Editing a minibinder for Centromere protein X

The starting design is a 75-residue minibinder with three helices, set against Centromere protein X from Pristionchus. Every structure and effect described here comes from computation, not measurement.

Target sequence: MTKTDPKLKAVLVKGLINNHRLKKGGNPVNLSQKTLALITALAEKLMKESIRRSIALCRQNGDTKVSLEHIQRVLPQIMLDFSV

Starting design: GIKYQILEFIIYQLAKQLERIEEEEPSNERLEEMQRKVEEATAERRRRRRKEEGKDEEEEEEEEEIADEILKELQ

Predicted complex (target, then binder):
Amino acid sequence: MTKTDPKLKAVLVKGLINNHRLKKGGNPVNLSQKTLALITALAEKLMKESIRRSIALCRQNGDTKVSLEHIQRVLPQIMLDFSV
Amino acid sequence: GIKYQILEFIIYQLAKQLERIEEEEPSNERLEEMQRKVEEATAERRRRRRKEEGKDEEEEEEEEEIADEILKELQ
């Protein structure tokens, strides 16, 4: 009852991936359990880093509250950092 | 909520980077490499911020704690 690891639900992540693929006219993909778990863990790290950088940006700008605008400004830079 | 919108946005960006899933299932090794690059880029940005902006470790630790609390609320 005492485990409080911050984890995203893999089923939610899977649903979002497949919904995006359907919007682009693709088929749902059947990801292995291990692959889905790794993608979910990556999303967790990106989300945490996005929030961290948004807090720093909010403080730098003198704003009082983190907003979606802060997230949208930092996330593309984070995604470029991970691009191969 | 805003937390769901953030997650949705991240998943869409990941889907764009992983479009080759449709051609081949991404290897666990590739996904683990991406994760290592995330951590490396994060560490490099922290080092740059300390050098150029004079931020100390307490301030960075506070930011991480707040981010953890926010992410925990998505559980």

The binder's first helix lays I6, L7, F9, I10, I11 and L14 against a largely hydrophobic surface that includes target L16, A43, L46, M47 and L75. Its second helix runs past target L38, L42 and K45, and its third combines packing on target I51 and I55 with salt bridges to target K48 and R59. Each candidate edits the parent sequence, the best design so far. Residues belong to the binder unless identified as the target's.

Problem: R46, in the second helix, lies near the like charge of target R52. What does R46Q do?

Solution: The prediction is essentially unchanged, and the parent sequence stays. Glutamine removes the like-charge pairing but finds no steady partner, so that repulsion probably costs little.

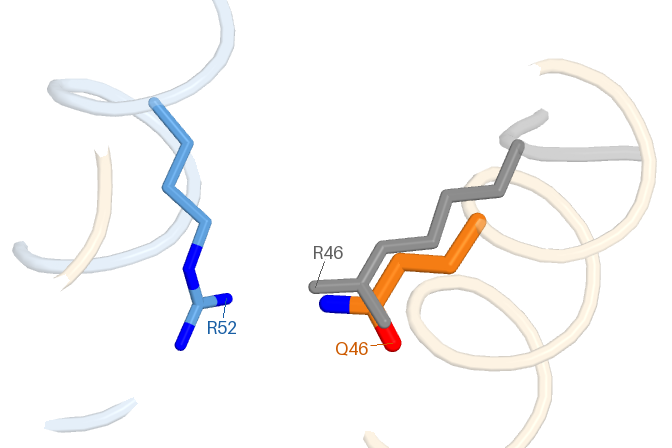
R46Q beside target R52, with the old side chain gray, the new one orange and target residues blue. Each close-up shows one of several predicted models, with close polar atoms joined by dashes; some don't hold up in repeat predictions, and the text doesn't count them.

Problem: Y4 grazes target L12 and L16, I11 rests on target V13 and L16, and E32 meets target L38. How do Y4L, I11Y and E32V fare together?

Solution: They give a predicted loss and are dropped. The binder has no reliable placement. Tyrosine may be too bulky for the space I11 fills, but the edits cannot be separated.

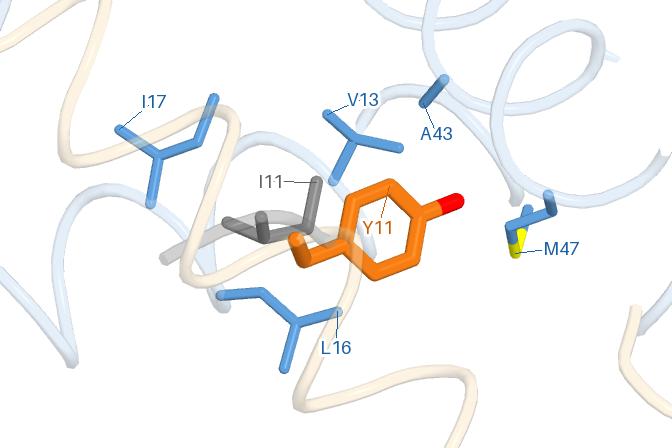
I11Y among target V13, L16, I17, A43 and M47.

Problem: Q13 and Q17 both touch target M79, while L31 sits against target L38 and I39. What follows from Q13V, Q17W and L31H?

Solution: The set is computed to be unfavorable and is discarded. Its position on the target is uncertain. Placing polar histidine against two aliphatic side chains is one possible cause.

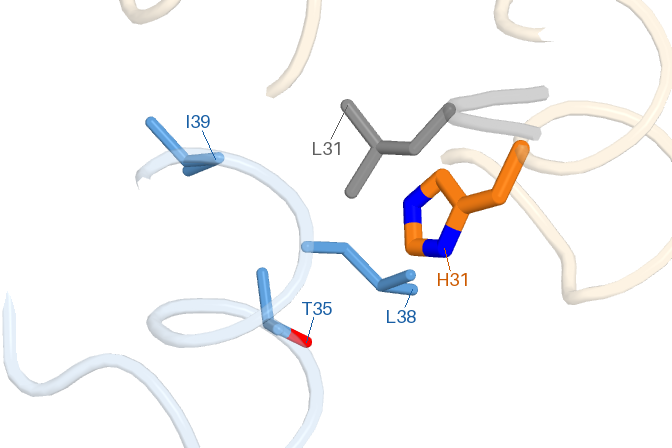
L31H, laid onto the earlier pose, with target T35, L38 and I39.

Problem: E39 forms a salt bridge with target K45. What happens with E39Y?

Solution: Neither gain nor loss is predicted, so glutamate stays. Tyrosine makes no lasting contact, which suggests the bridge is dispensable.

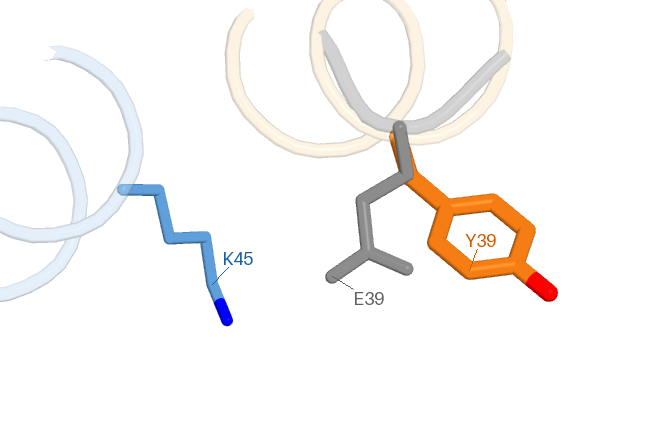
E39Y next to target K45.

Problem: N28, early in the second helix, leans on target K34 and L38. What is the effect of N28Q?

Solution: The candidate is computed to be level with the parent sequence, which stands. The longer amide meets the same two residues, apparently doing the same job.

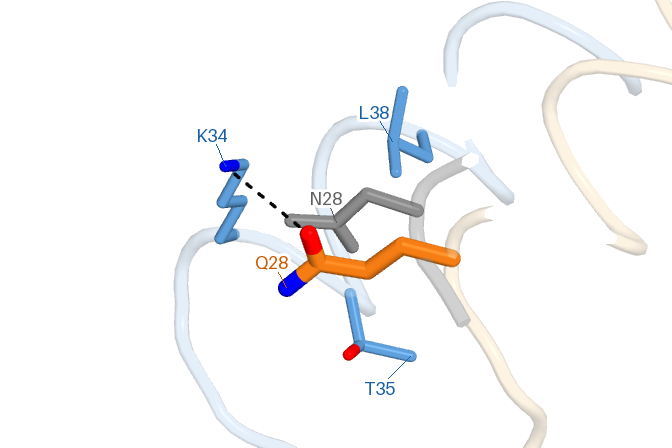
N28Q with target K34, T35 and L38.

Problem: What about N28Y, which puts an aromatic ring in place of that asparagine beside target K34 and L38?

Solution: Again the prediction holds steady, and the edit is not kept. Tyrosine also reaches target T35, but this position seems to tolerate larger side chains without rewarding them.

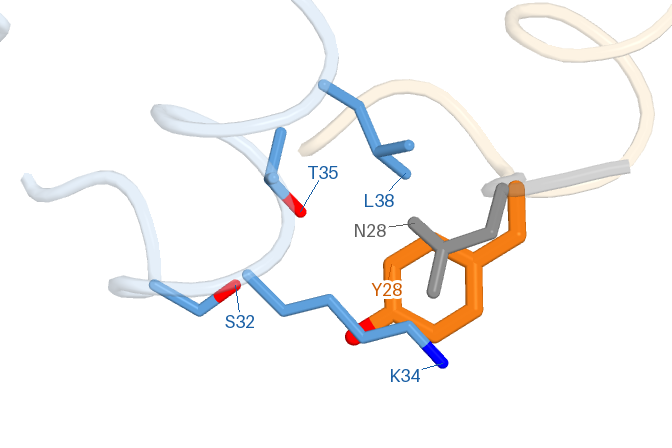
N28Y with target S32, K34, T35 and L38.

Problem: T42, in the second helix, presses against target E49. How does T42A turn out?

Solution: It brings a predicted gain and enters the parent sequence. Alanine only brushes target E49, while F9 picks up target I71 and Q72, and Q13 reaches target L75. A smaller, helix-friendly side chain may let the binder settle more comfortably.

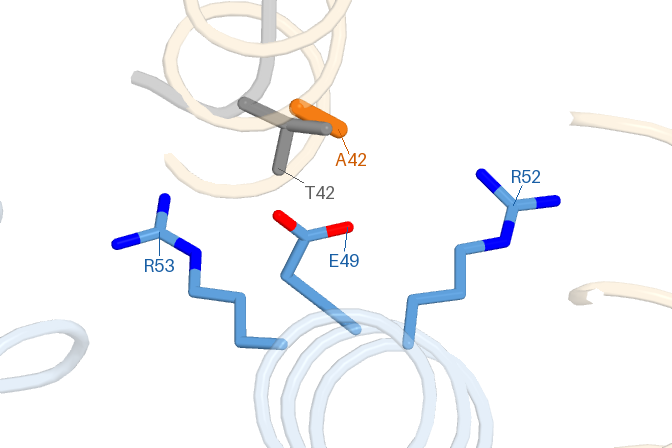
T42A near target E49, R52 and R53.

Problem: I2 skims target L68, the loop residue E22 touches target R21, and L74 lies on target M47. What comes of I2V, E22Y and L74V?

Solution: The computed effect is neutral, and none is retained. Both valines preserve the old contacts, and tyrosine has no steady partner. These peripheral positions appear to accept the changes.

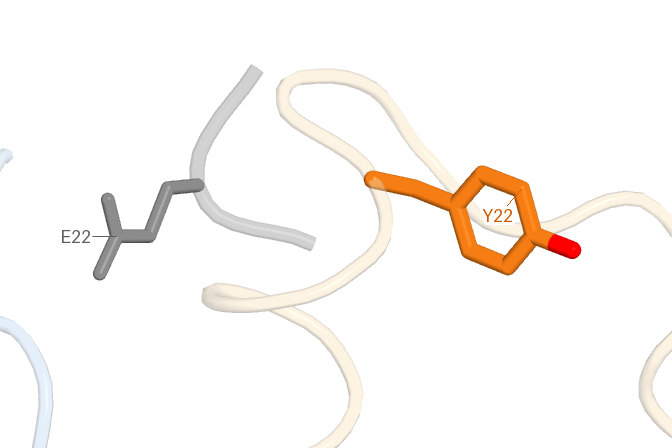
E22Y, with the old binder laid onto the new pose and no target residue close enough to draw.

Problem: Y12 meets target H20 and Q13 meets target L75, while Q35 touches target L42 and hydrogen-bonds to the backbone of target L38. How do Y12P, Q13L and Q35I perform?

Solution: The trio is computed to be favorable, and all three carry forward. P12 still meets target H20, L13 contacts target M79 and F82, and I35 lies against target L42 and K45. Replacing amides with hydrophobic side chains plausibly suits these greasy patches. Proline usually strains a helix, and its own effect here is unknown.

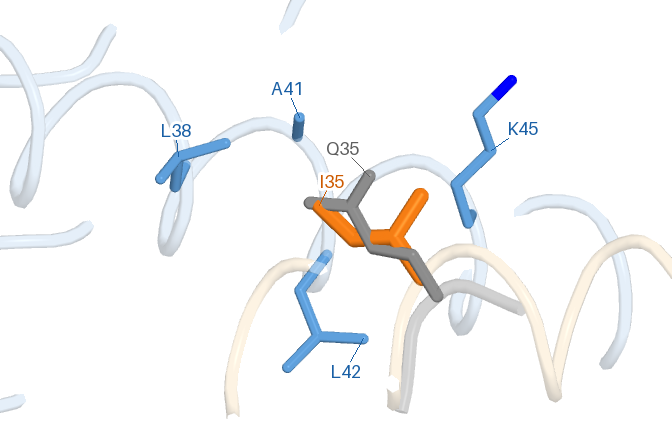
Q35I with target L38, A41, L42 and K45.

Problem: E22 now has no steady target contact. What does E22M do in this loop?

Solution: A loss is predicted, so E22 remains. Methionine reaches target I17 and I39, but the binder shifts and I2 leaves target L68 and I71. The new contact may come at the expense of the wider fit.

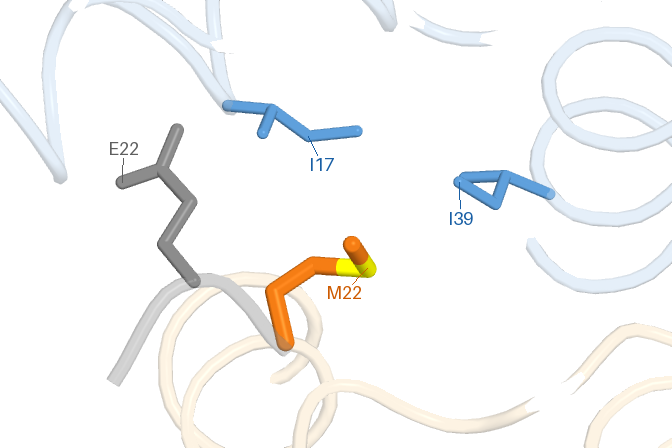
E22M with target I17 and I39, the old binder laid onto the new pose.

Problem: G1 has no regular partner, E32 touches target L38, and L71, in the third helix, meets target M47, K48 and I51. What results from G1N, E32R and L71V?

Solution: Together they earn a predicted gain and join the parent sequence. N1 stays free, R32 keeps target L38 despite the like charge of target K34, and V71 sits on target P6 and K48. The smaller valine may fit better, though the contacts give no clear explanation.

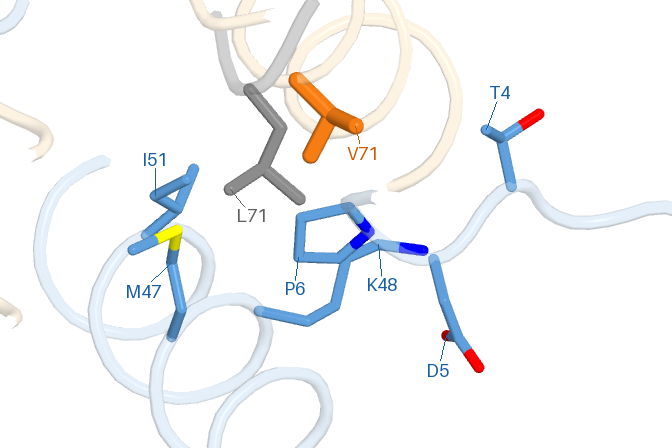
L71V with target T4, D5, P6, M47, K48 and I51.

Problem: I6 nestles among target M47, S50, I71 and L75, L14 among target I17, I39, L42 and A43, and E59 barely reaches target R59. How do I6W, L14F and E59D fare?

Solution: The result is a large predicted loss, and the candidate is set aside. W6 hydrogen-bonds to target S50 but loses target I71, F14 trades target I17 for target L46, and D59 touches nothing steadily. I10 and L13 also lose contacts, suggesting that the bulkier rings disturb the first helix's packing.

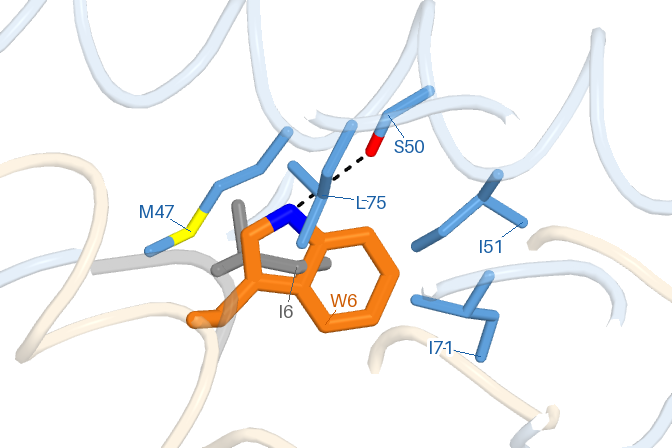
I6W among target M47, S50, I51, I71 and L75.

Problem: L7 contacts target L16 and M47, F9 covers target L75, P76 and M79, and R45 bridges to target E49 beside target R53. What happens with L7D, F9S and R45V?

Solution: This is computed to be strongly unfavorable and goes no further. D7 and S9 hold no steady contacts, and V45 only grazes target R52 and R53. Small polar groups probably cannot replace the hydrophobic packing, and the missing salt bridge may add to the cost.

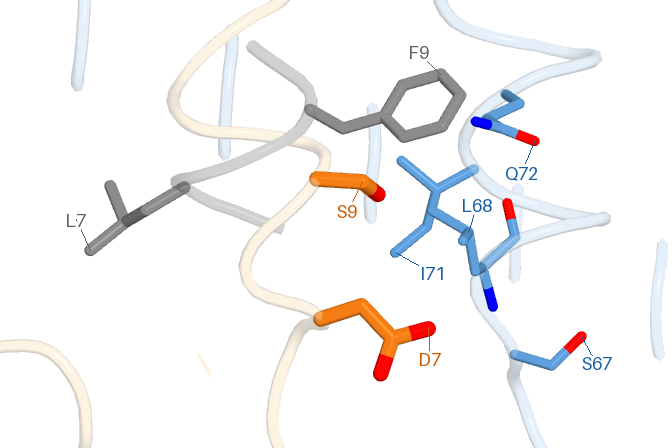
L7D and F9S with target S67, L68, I71 and Q72, the old binder laid onto the new pose.

Problem: I21, in the loop after the first helix, makes no lasting target contact. What is the effect of I21A?

Solution: A gain is predicted, and the parent sequence takes the edit. Alanine has no steady partner either, and M34 loses target F82, so the contacts do not explain it.

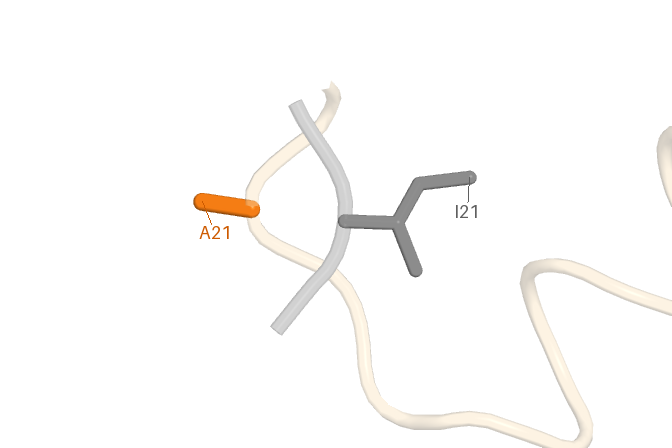
I21A, with no target residue close enough to draw.

Problem: I2 rests on target I71, F9 spans target L75, P76 and M79, and Q17 just reaches target V84. What follows from I2M, F9M and Q17I?

Solution: The predicted loss is large, and the edits are dropped. M2 moves to target V66, S67 and L68, M9 meets target I71 and L75, and I17 brushes target L42. Flexible methionine may be a poor substitute for the broad ring of F9, although no edit is tested alone.

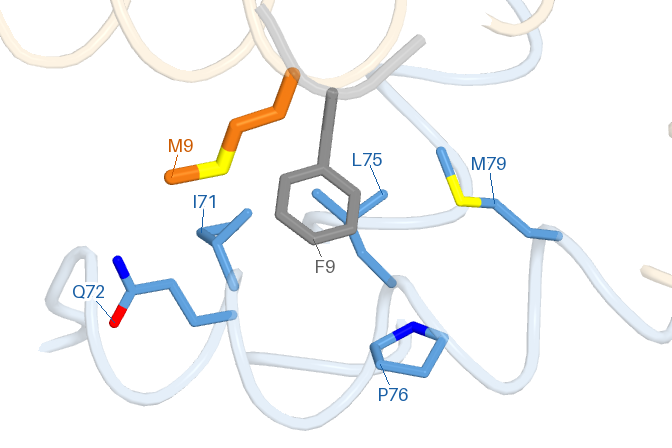
F9M with target I71, Q72, L75, P76 and M79.

Problem: R46 now sits near the like charge of target K3. How does R46K turn out?

Solution: It is computed to be markedly unfavorable, so arginine stays. Lysine has no steady contact, and I6, F9 and L13 lose target L75, P76 and F82, respectively. Since glutamine was neutral here in an earlier background, the cause is unclear.

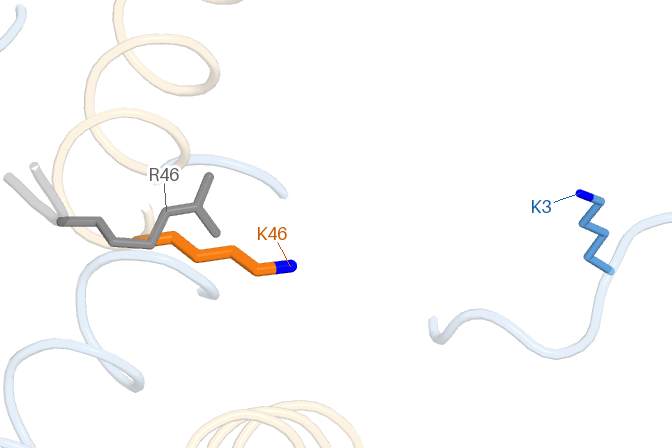
R46K near target K3.

The best design overall is the I21A candidate, which carries G1N, Y12P, Q13L, I21A, E32R, Q35I, T42A and L71V. It shows a large predicted gain over the start, and its interface is modelled with confidence.

Final design: NIKYQILEFIIPLLAKQLERAEEEEPSNERLREMIRKVEEAAAERRRRRRKEEGKDEEEEEEEEEIADEIVKELQ

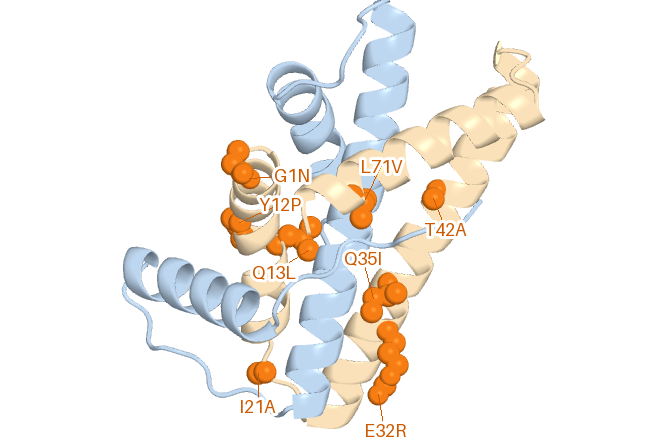
The whole final complex, target pale blue and binder pale orange, with side chains that differ from the start as orange spheres.

The predictions favor a hydrophobic first helix: aliphatic I6, L7, I10, I11 and L14 against target L16, I17, A43, L46 and M47, with aromatic F9 and aliphatic L13 covering target L75, M79 and F82. In the second helix, they favor designs with L31 and I35 along target L38 to L42, and a small residue at position 42. The third helix offers I66, I70 and V71 for packing, plus acidic side chains facing target K48, R52 and R59. Much of this rests on grouped edits.

They weigh against sets that put bulkier rings or small polar groups into the hydrophobic core, or that replace F9, and against methionine at binder position 22 or lysine at 46. In the loop they prefer alanine to isoleucine at position 21, while the larger side chains tried at 28 bring no predicted benefit.